Researcher: The target is a bacterial Rieske 2Fe-2S domain-containing protein, and the site spans several strands and their neighbouring loops.

Target sequence: MGKSRENKRKPPREGRTITVGRAESVPVGRGATVKMKDGSEIALFNVGGQFHAIENFCPHKGYPIADSRLYGNIVECEHHGWRFDVRNGECYTKAGCSLERFDVAIEDGWIRITI

Starting antibody Fv: VH: EVQLQESGPSLVKPSQTLSLTCSVTGDSVSNYSWSWIRKFPGNKLEYMGYISSSGSTYYHPSLKSRISITRDTSKNQYYLQLNSVTTEDTATYYCASKSGTVWGAGTTVTVSS VL: DIVLTQSPATLSVTPGDSVSLSCRASQSIKQFLHWYQQKSHESPRLLIKYTEFLQSGIPSRFSGSGSGTDFTLSINSVETEDFGMYFCQQSINDSITFGGGTKLEIK

The predicted pose of the binder on its target:
Amino acid sequence: MGKSRENKRKPPREGRTITVGRAESVPVGRGATVKMKDGSEIALFNVGGQFHAIENFCPHKGYPIADSRLYGNIVECEHHGWRFDVRNGECYTKAGCSLERFDVAIEDGWIRITI
Amino acid sequence: EVQLQESGPSLVKPSQTLSLTCSVTGDSVSNYSWSWIRKFPGNKLEYMGYISSSGSTYYHPSLKSRISITRDTSKNQYYLQLNSVTTEDTATYYCASKSGTVWGAGTTVTVSS
Amino acid sequence: DIVLTQSPATLSVTPGDSVSLSCRASQSIKQFLHWYQQKSHESPRLLIKYTEFLQSGIPSRFSGSGSGTDFTLSINSVETEDFGMYFCQQSINDSITFGGGTKLEIK
């Protein structure tokens, strides 16, 4: 069960790429949390071998979503049942509540995220 | 572990209000969205509505004029109120998490004069 | 309202048979189709969410498939504990509805 975050939706727009780990460290069908220096978090998901990254909070009360159940491209917040498409952050539950997505690349087995 | 238990009357007279309680243990009622579902004689299920963690509600259109779902965080309970019942409201009533993963045992309510 | 039509209404089989249960939606519900089992004197039990994803603790002989309007629950080699009612449910939006059910019974 994830914990609420205080400082949501405040990503820096720098355009730089960071290395977050090995691709094999996130099994297919699983997510992982990427903690940023400013305290914000990115949820990283392995969907069939393809990686996607979105903000790691449910807009409802700010709970993290990286450890929530993944159903194909859909992540469902186990607390409140809010549903997001991990590829683009689209919220299926409520209009206007989409999460910011981040570009992800795999280079020589390393996961790179552009923030 | 989250657990749910329905309680309330087993017999209600036509035109009265049916009131049911769902007692939630294992976590706060405010942390989840919760549903009421009923099963009619003949094994048909009806999704009656839900209350979200924020307190917003959704009701089945056929019930919208007479249903209310509320909660009480201090008692860790949520409630069903169904006004103006008829014999067609005779059913087994279930509380459940909106995700569908946790269900109460159900309570049978008969509407009869 | 989105109507879910389940067929057949009753399916009589012998343990060991493989079966398919149909759920058809009156309009596209994409992948937002879920399957429940309800045995006599028990509460409904979630088997499959989002068309094909088996819930924890559900035997692998259960599987789901389909998309849009046409969905199938398959049980490979039915066991005696599998007899009971099966319901599909859609949740594409807040207007959540159940299908009419299929009764799986021993022949």

Modeller: Every structure and binding verdict here comes from a computed prediction, with nothing measured. Numbering is sequential along each chain. Antibody residues are marked heavy or light, and unmarked residues belong to the target.

Researcher: Round one is heavy Y32I/S33P/S54A with light F53L. Heavy Y32 lies against E78 and H79, heavy S33 and S54 hydrogen-bond to H80 and H60 respectively, and light F53 covers Y71 and G72. What would you expect this to do to binding?

Modeller: Probably weaken it. No reliable pose emerges. Losing two aromatic rings or constraining a loop with proline could each be responsible.

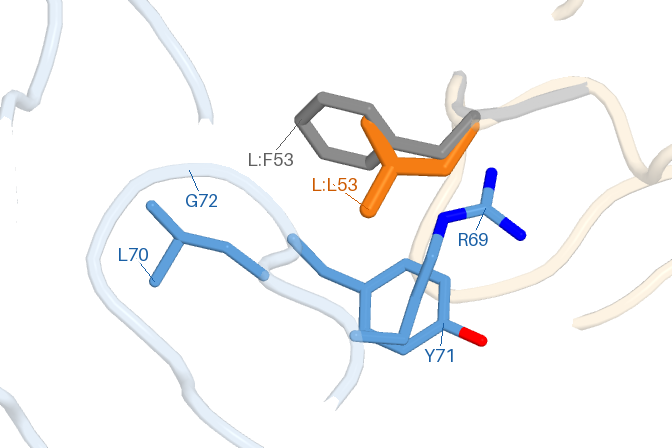
Light F53L is overlaid on the parent pose near Y71 and G72, with the old side chain gray, the new one orange and target residues blue. Each close-up shows one of several predicted models, with close polar atoms joined by dashes; the text follows the consensus of the predictions, so the two can differ.

Researcher: Next is heavy S54Q with light L54Y. The old residues hydrogen-bond through their backbones to H60 and R69 respectively. Is this variant predicted to be the better binder?

Modeller: No, predicted worse, and its placement is uncertain. Backbone bonds can survive substitution, but larger side chains may crowd them.

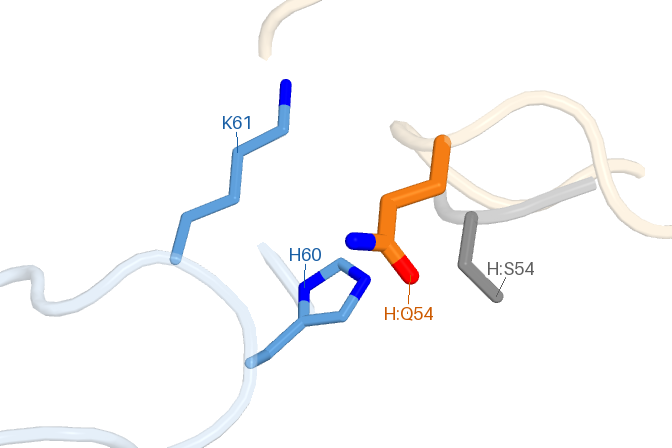
Heavy S54Q is shown beside H60 and K61.

Researcher: Heavy Y32 contacts E78 and H79, while light Y50 meets Y71, I74 and R83 and hydrogen-bonds to E76. Does heavy Y32S with light Y50G leave binding unchanged?

Modeller: No, predicted binding falls sharply. There is no dependable structure, but removing both rings plausibly hollows out the interface.

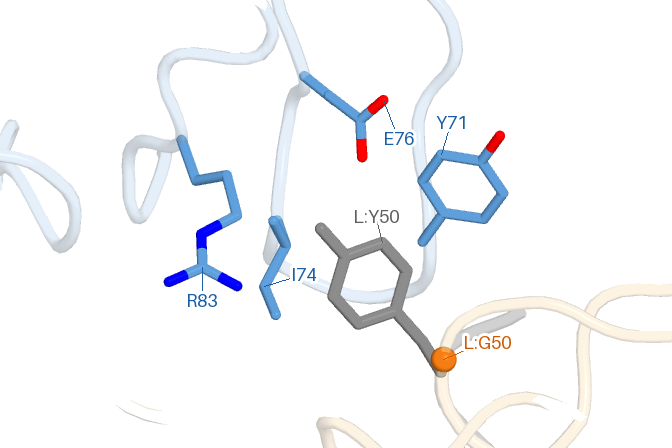
Light Y50G is overlaid on the parent pose among Y71, I74, E76 and R83.

Researcher: Heavy S54 has its backbone bond to H60, and heavy S99 grazes E76. Could heavy S54D/S99T cost the binder some grip?

Modeller: No, the modelled grip tightens, and this becomes the parent sequence. Heavy D54 hydrogen-bonds to H60 and rests against it, heavy T99 meets E78, and light Y50 adds packing against E76. Aspartate may suit the histidine, and threonine's extra methyl may fill space, but neither edit is isolated.

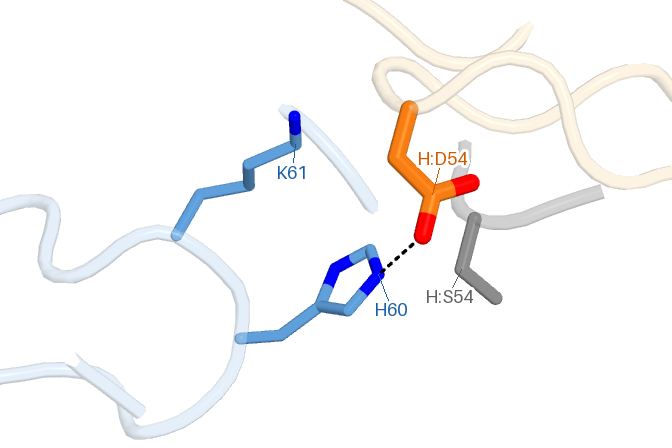
Heavy S54D is shown beside H60 and K61.

Researcher: Suppose someone swaps in heavy S97T and light K49Y. The serine has no stable contact, while the framework lysine lies on Y71 and salt-bridges to E76. Is that an upgrade?

Modeller: No, a large predicted downgrade, without a trustworthy pose. Tyrosine cannot supply the positive charge facing E76, which is a likely cause.

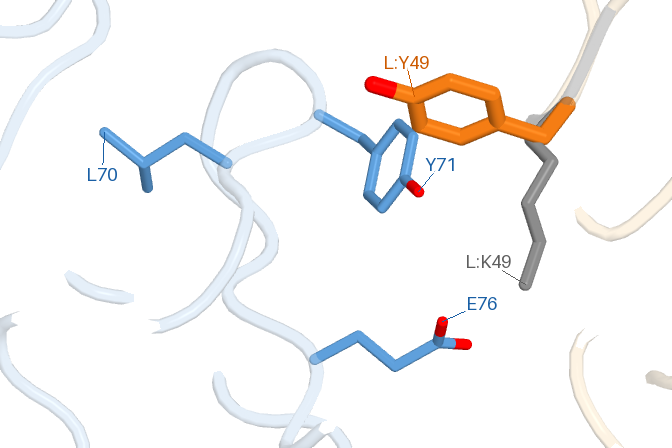
Light K49Y is overlaid on the parent pose near Y71 and E76.

Researcher: Heavy Y32S/D54L/T101R with light K49Y replaces residues touching E78 and H79, H60, nothing steadily, and Y71 and E76, respectively. Does it do anything to binding at all?

Modeller: Yes, it is predicted to weaken it greatly. The new contacts are unclear, though giving up a ring, a polar partner for H60 and a salt bridge could all contribute.

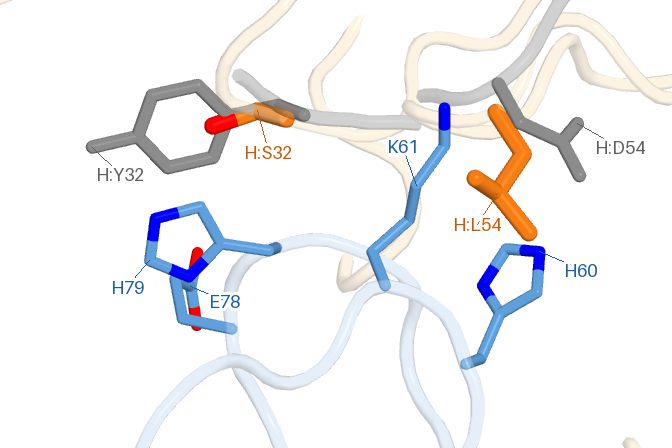
Heavy Y32S/D54L is overlaid on the parent pose near H60, E78 and H79.

Researcher: Light T51I/N93L/D94E/S95P changes residues with no lasting target contact. What effect do you expect, if any?

Modeller: Probably none, so the parent sequence stays. The new residues also make no steady contact, which may explain the tolerance. Elsewhere, heavy S53 gains a hydrogen bond to H60 and light Y50 loses its packing against R83.

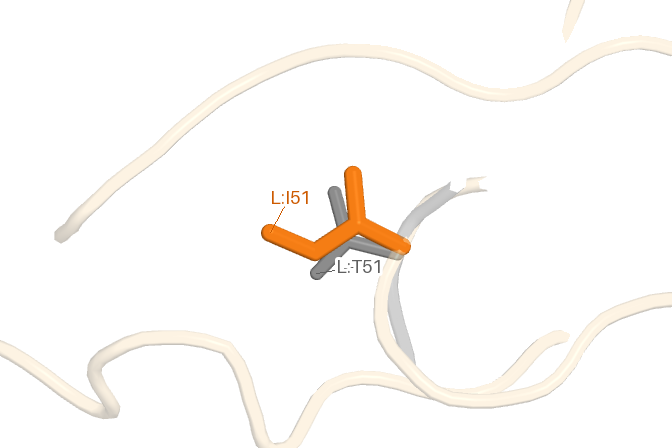
Light T51I is shown with no target residue close enough to draw.

Researcher: Heavy T101 has no steady partner, and light F53 covers Y71 and G72. Is heavy T101S with light F53M predicted to bind better?

Modeller: No, much worse, with no settled pose. Flexible methionine may be a poor substitute for a flat ring against Y71. That fits the earlier leucine result, though both come with other edits.

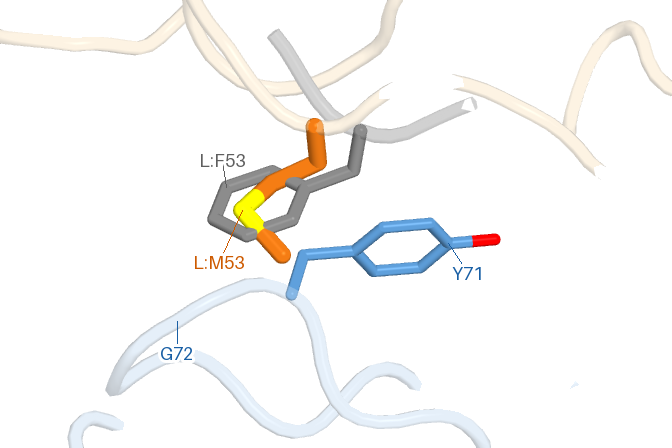
Light F53M is shown beside Y71 and G72.

Researcher: Heavy S33 now shares a backbone hydrogen bond with H79, and heavy D54 engages H60. Does heavy S33R/D54Q leave binding unchanged?

Modeller: No, computed binding drops steeply. Without a reliable structure, I can only infer that arginine crowds the histidine loop or that glutamine suits H60 less well.

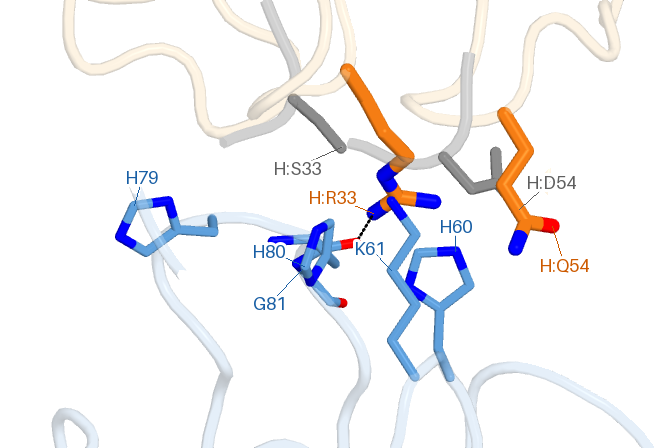
Heavy S33R/D54Q is shown with H60, H79 and H80.

Researcher: Light K49 and Y50 both engage Y71 and E76, and light Y50 also reaches I74 and R83. Could light K49R/Y50G loosen the grip?

Modeller: Yes, the predicted grip loosens greatly, and the pose is uncertain. Keeping the charge is not enough here, perhaps because the ring is gone or because arginine fits differently.

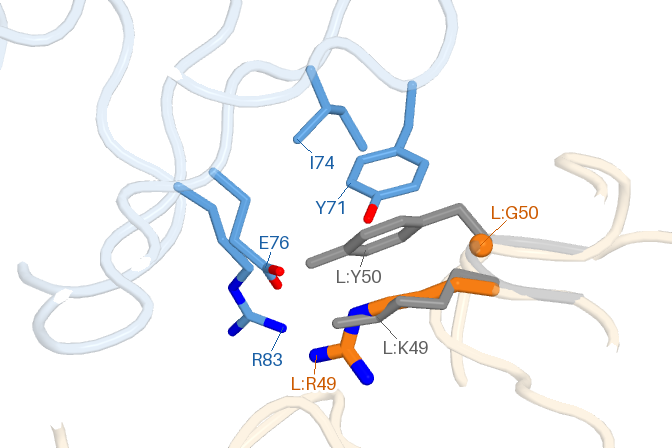
Light K49R/Y50G is overlaid on the parent pose among Y71, I74, E76 and R83.

Researcher: Suppose heavy S52L/K98Y goes in. The serine only brushes H60 and H80, and the lysine brushes H80. Would that be an upgrade?

Modeller: Yes, a large predicted upgrade, and the new parent sequence. Heavy L52 settles against W82 and T93, while heavy Y98 meets G81 and T93 and hydrogen-bonds to R83. Heavy N31, Y32 and S33 gain hydrogen bonds to H79 or H80. Heavy D54 loses its H60 bond, and light Q31 and F32 lose packing against I74 and R83 respectively. Burying more surface under leucine and tyrosine probably outweighs those losses.

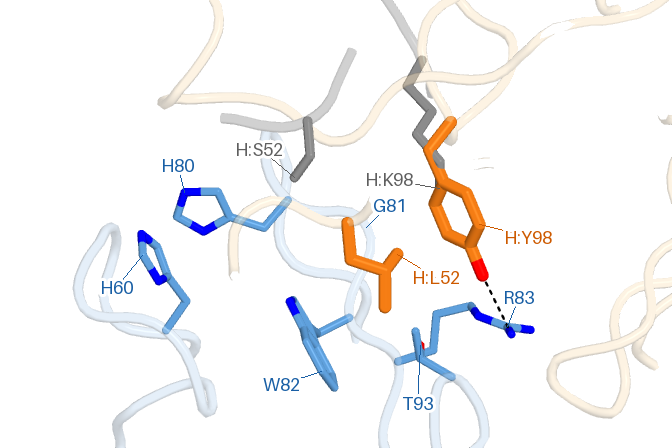
Heavy S52L/K98Y is shown with G81, W82, R83 and T93.

Researcher: Next is heavy N31H/T101S with light Q55M/S91T. Heavy N31 bonds through its backbone to H80, heavy T101 lacks a steady contact, light Q55 skims R69 and Y71, and light S91 hydrogen-bonds to R83. Does this do anything to binding?

Modeller: Yes, it strengthens predicted binding and becomes the parent sequence. Heavy H31 lies against H60 and Y63, heavy S101 grazes E78, and both light positions keep their contacts. Heavy Y50 gains a hydrogen bond to the T93 backbone, while light Q31 loses one to N73. The histidine ring is a plausible contributor, but the edits cannot be separated.

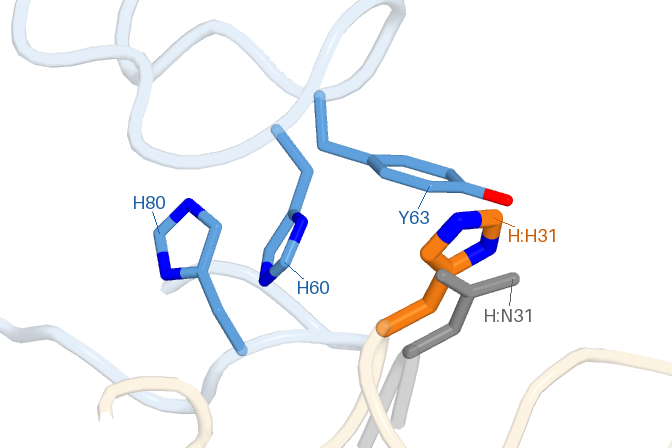
Heavy N31H is shown with H60, Y63 and H80.

Researcher: Heavy Y98 touches G81, T93 and R83, and light F32 sits against I74 and Y92. What do you expect from heavy Y98I with light F32Y?

Modeller: Probably much weaker binding. Heavy I98 only skims H80 and G81, and light Y32 contacts R83 instead. Heavy S30, Y32 and Y50 lose hydrogen bonds. Isoleucine lacks tyrosine's reach and hydroxyl, while the added light-chain hydroxyl may displace that ring.

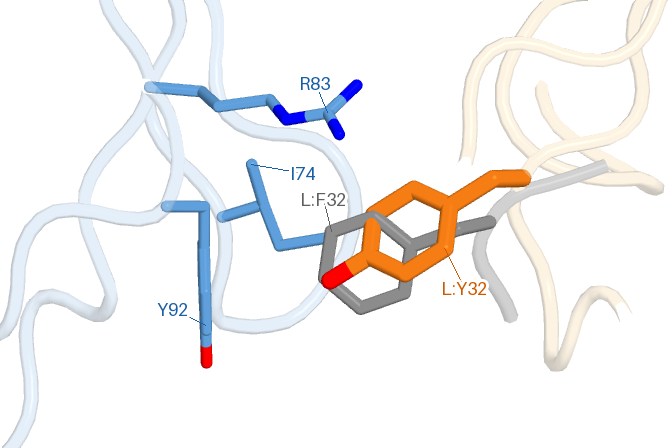
Light F32Y is shown with I74, R83 and Y92.

Researcher: Heavy D27 hydrogen-bonds to Y63, and light S56 grazes R69. Is heavy D27L with light S56R predicted to be the better binder?

Modeller: No, predicted far worse. Heavy L27 has no stable contact, light R56 still only grazes R69, and heavy S30, S33 and Y50 lose hydrogen bonds. Leucine cannot accept a bond from the Y63 hydroxyl, and the two arginines may repel.

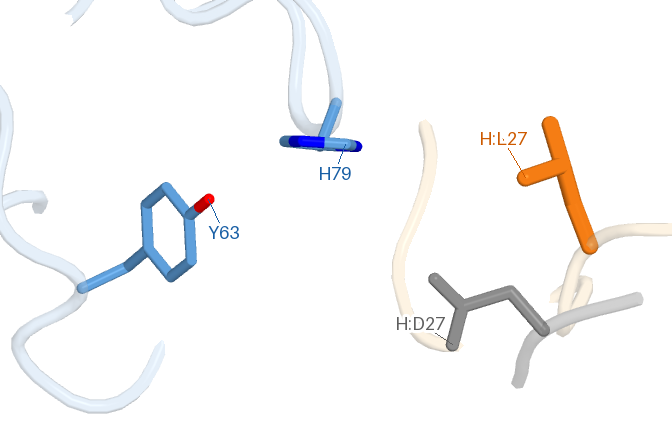
Heavy D27L is shown with Y63 and H79.

Researcher: Heavy H31 rests against H60 and Y63, and light Y50 against Y71, I74 and E76. Does heavy H31T with light Y50Q leave binding unchanged?

Modeller: No, modelled binding falls a long way. Heavy T31 merely brushes H79, and light Q50 keeps Y71 and I74 but loses E76. Light F32 regains R83, yet heavy L52 leaves W82, and heavy S30 and Y50 lose hydrogen bonds. The two rings may help seat the wider interface.

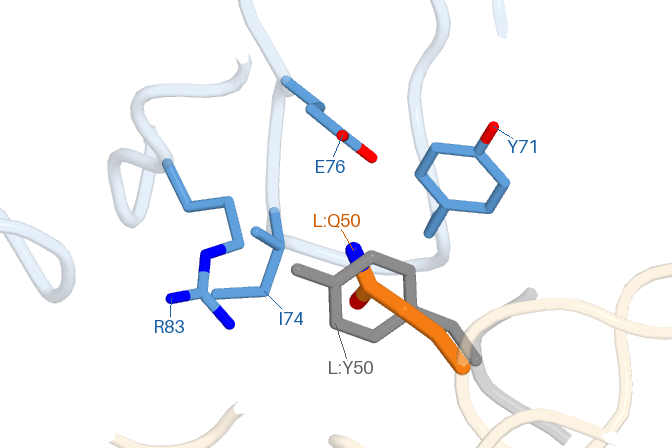
Light Y50Q is shown with Y71, I74, E76 and R83.

Researcher: Which design is best overall?

Modeller: The parent sequence from round twelve, with heavy N31H/S52L/S54D/K98Y/S99T/T101S and light Q55M/S91T. It is predicted to bind far better than the start, with a confidently modelled interface.

Final sequence: VH: EVQLQESGPSLVKPSQTLSLTCSVTGDSVSHYSWSWIRKFPGNKLEYMGYILSDGSTYYHPSLKSRISITRDTSKNQYYLQLNSVTTEDTATYYCASYTGSVWGAGTTVTVSS VL: DIVLTQSPATLSVTPGDSVSLSCRASQSIKQFLHWYQQKSHESPRLLIKYTEFLMSGIPSRFSGSGSGTDFTLSINSVETEDFGMYFCQQTINDSITFGGGTKLEIK

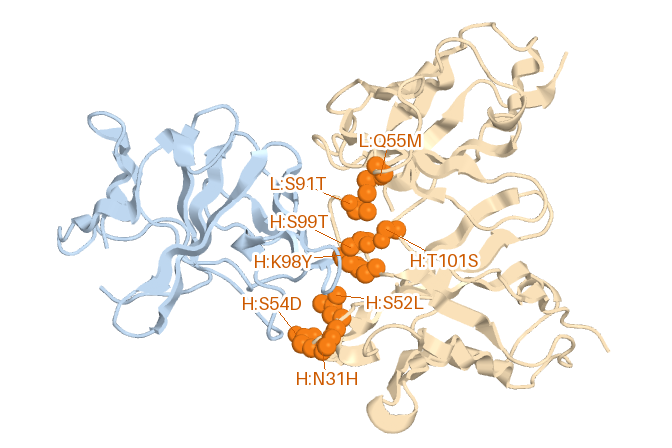
The final complex shows the target in pale blue, the binder in pale orange and the changed side chains as orange spheres.

Researcher: What does this target want from a binder?

Modeller: The predictions favor rings at heavy H31 and Y32 against H60, Y63 and H79, supported by a hydrogen-bond acceptor at heavy D27 and a small heavy S33. Around W82, R83 and T93, they favor hydrophobic heavy L52 and a hydroxyl-bearing ring at heavy Y98. Acidic heavy D54 ends up against W82, salt-bridged to K94, while compact heavy T99 meets E76 and E78.

On the light chain, they favor K49 pairing with target E76, aromatic F32, Y50 and F53 across target Y71, I74 and Y92, and a small hydroxyl residue at position 91 for target R83. They disfavor stripping those rings, removing the light K49 charge, putting bulk at heavy S33 or making heavy D27 hydrophobic, though each of these lessons rests on edits made in combination.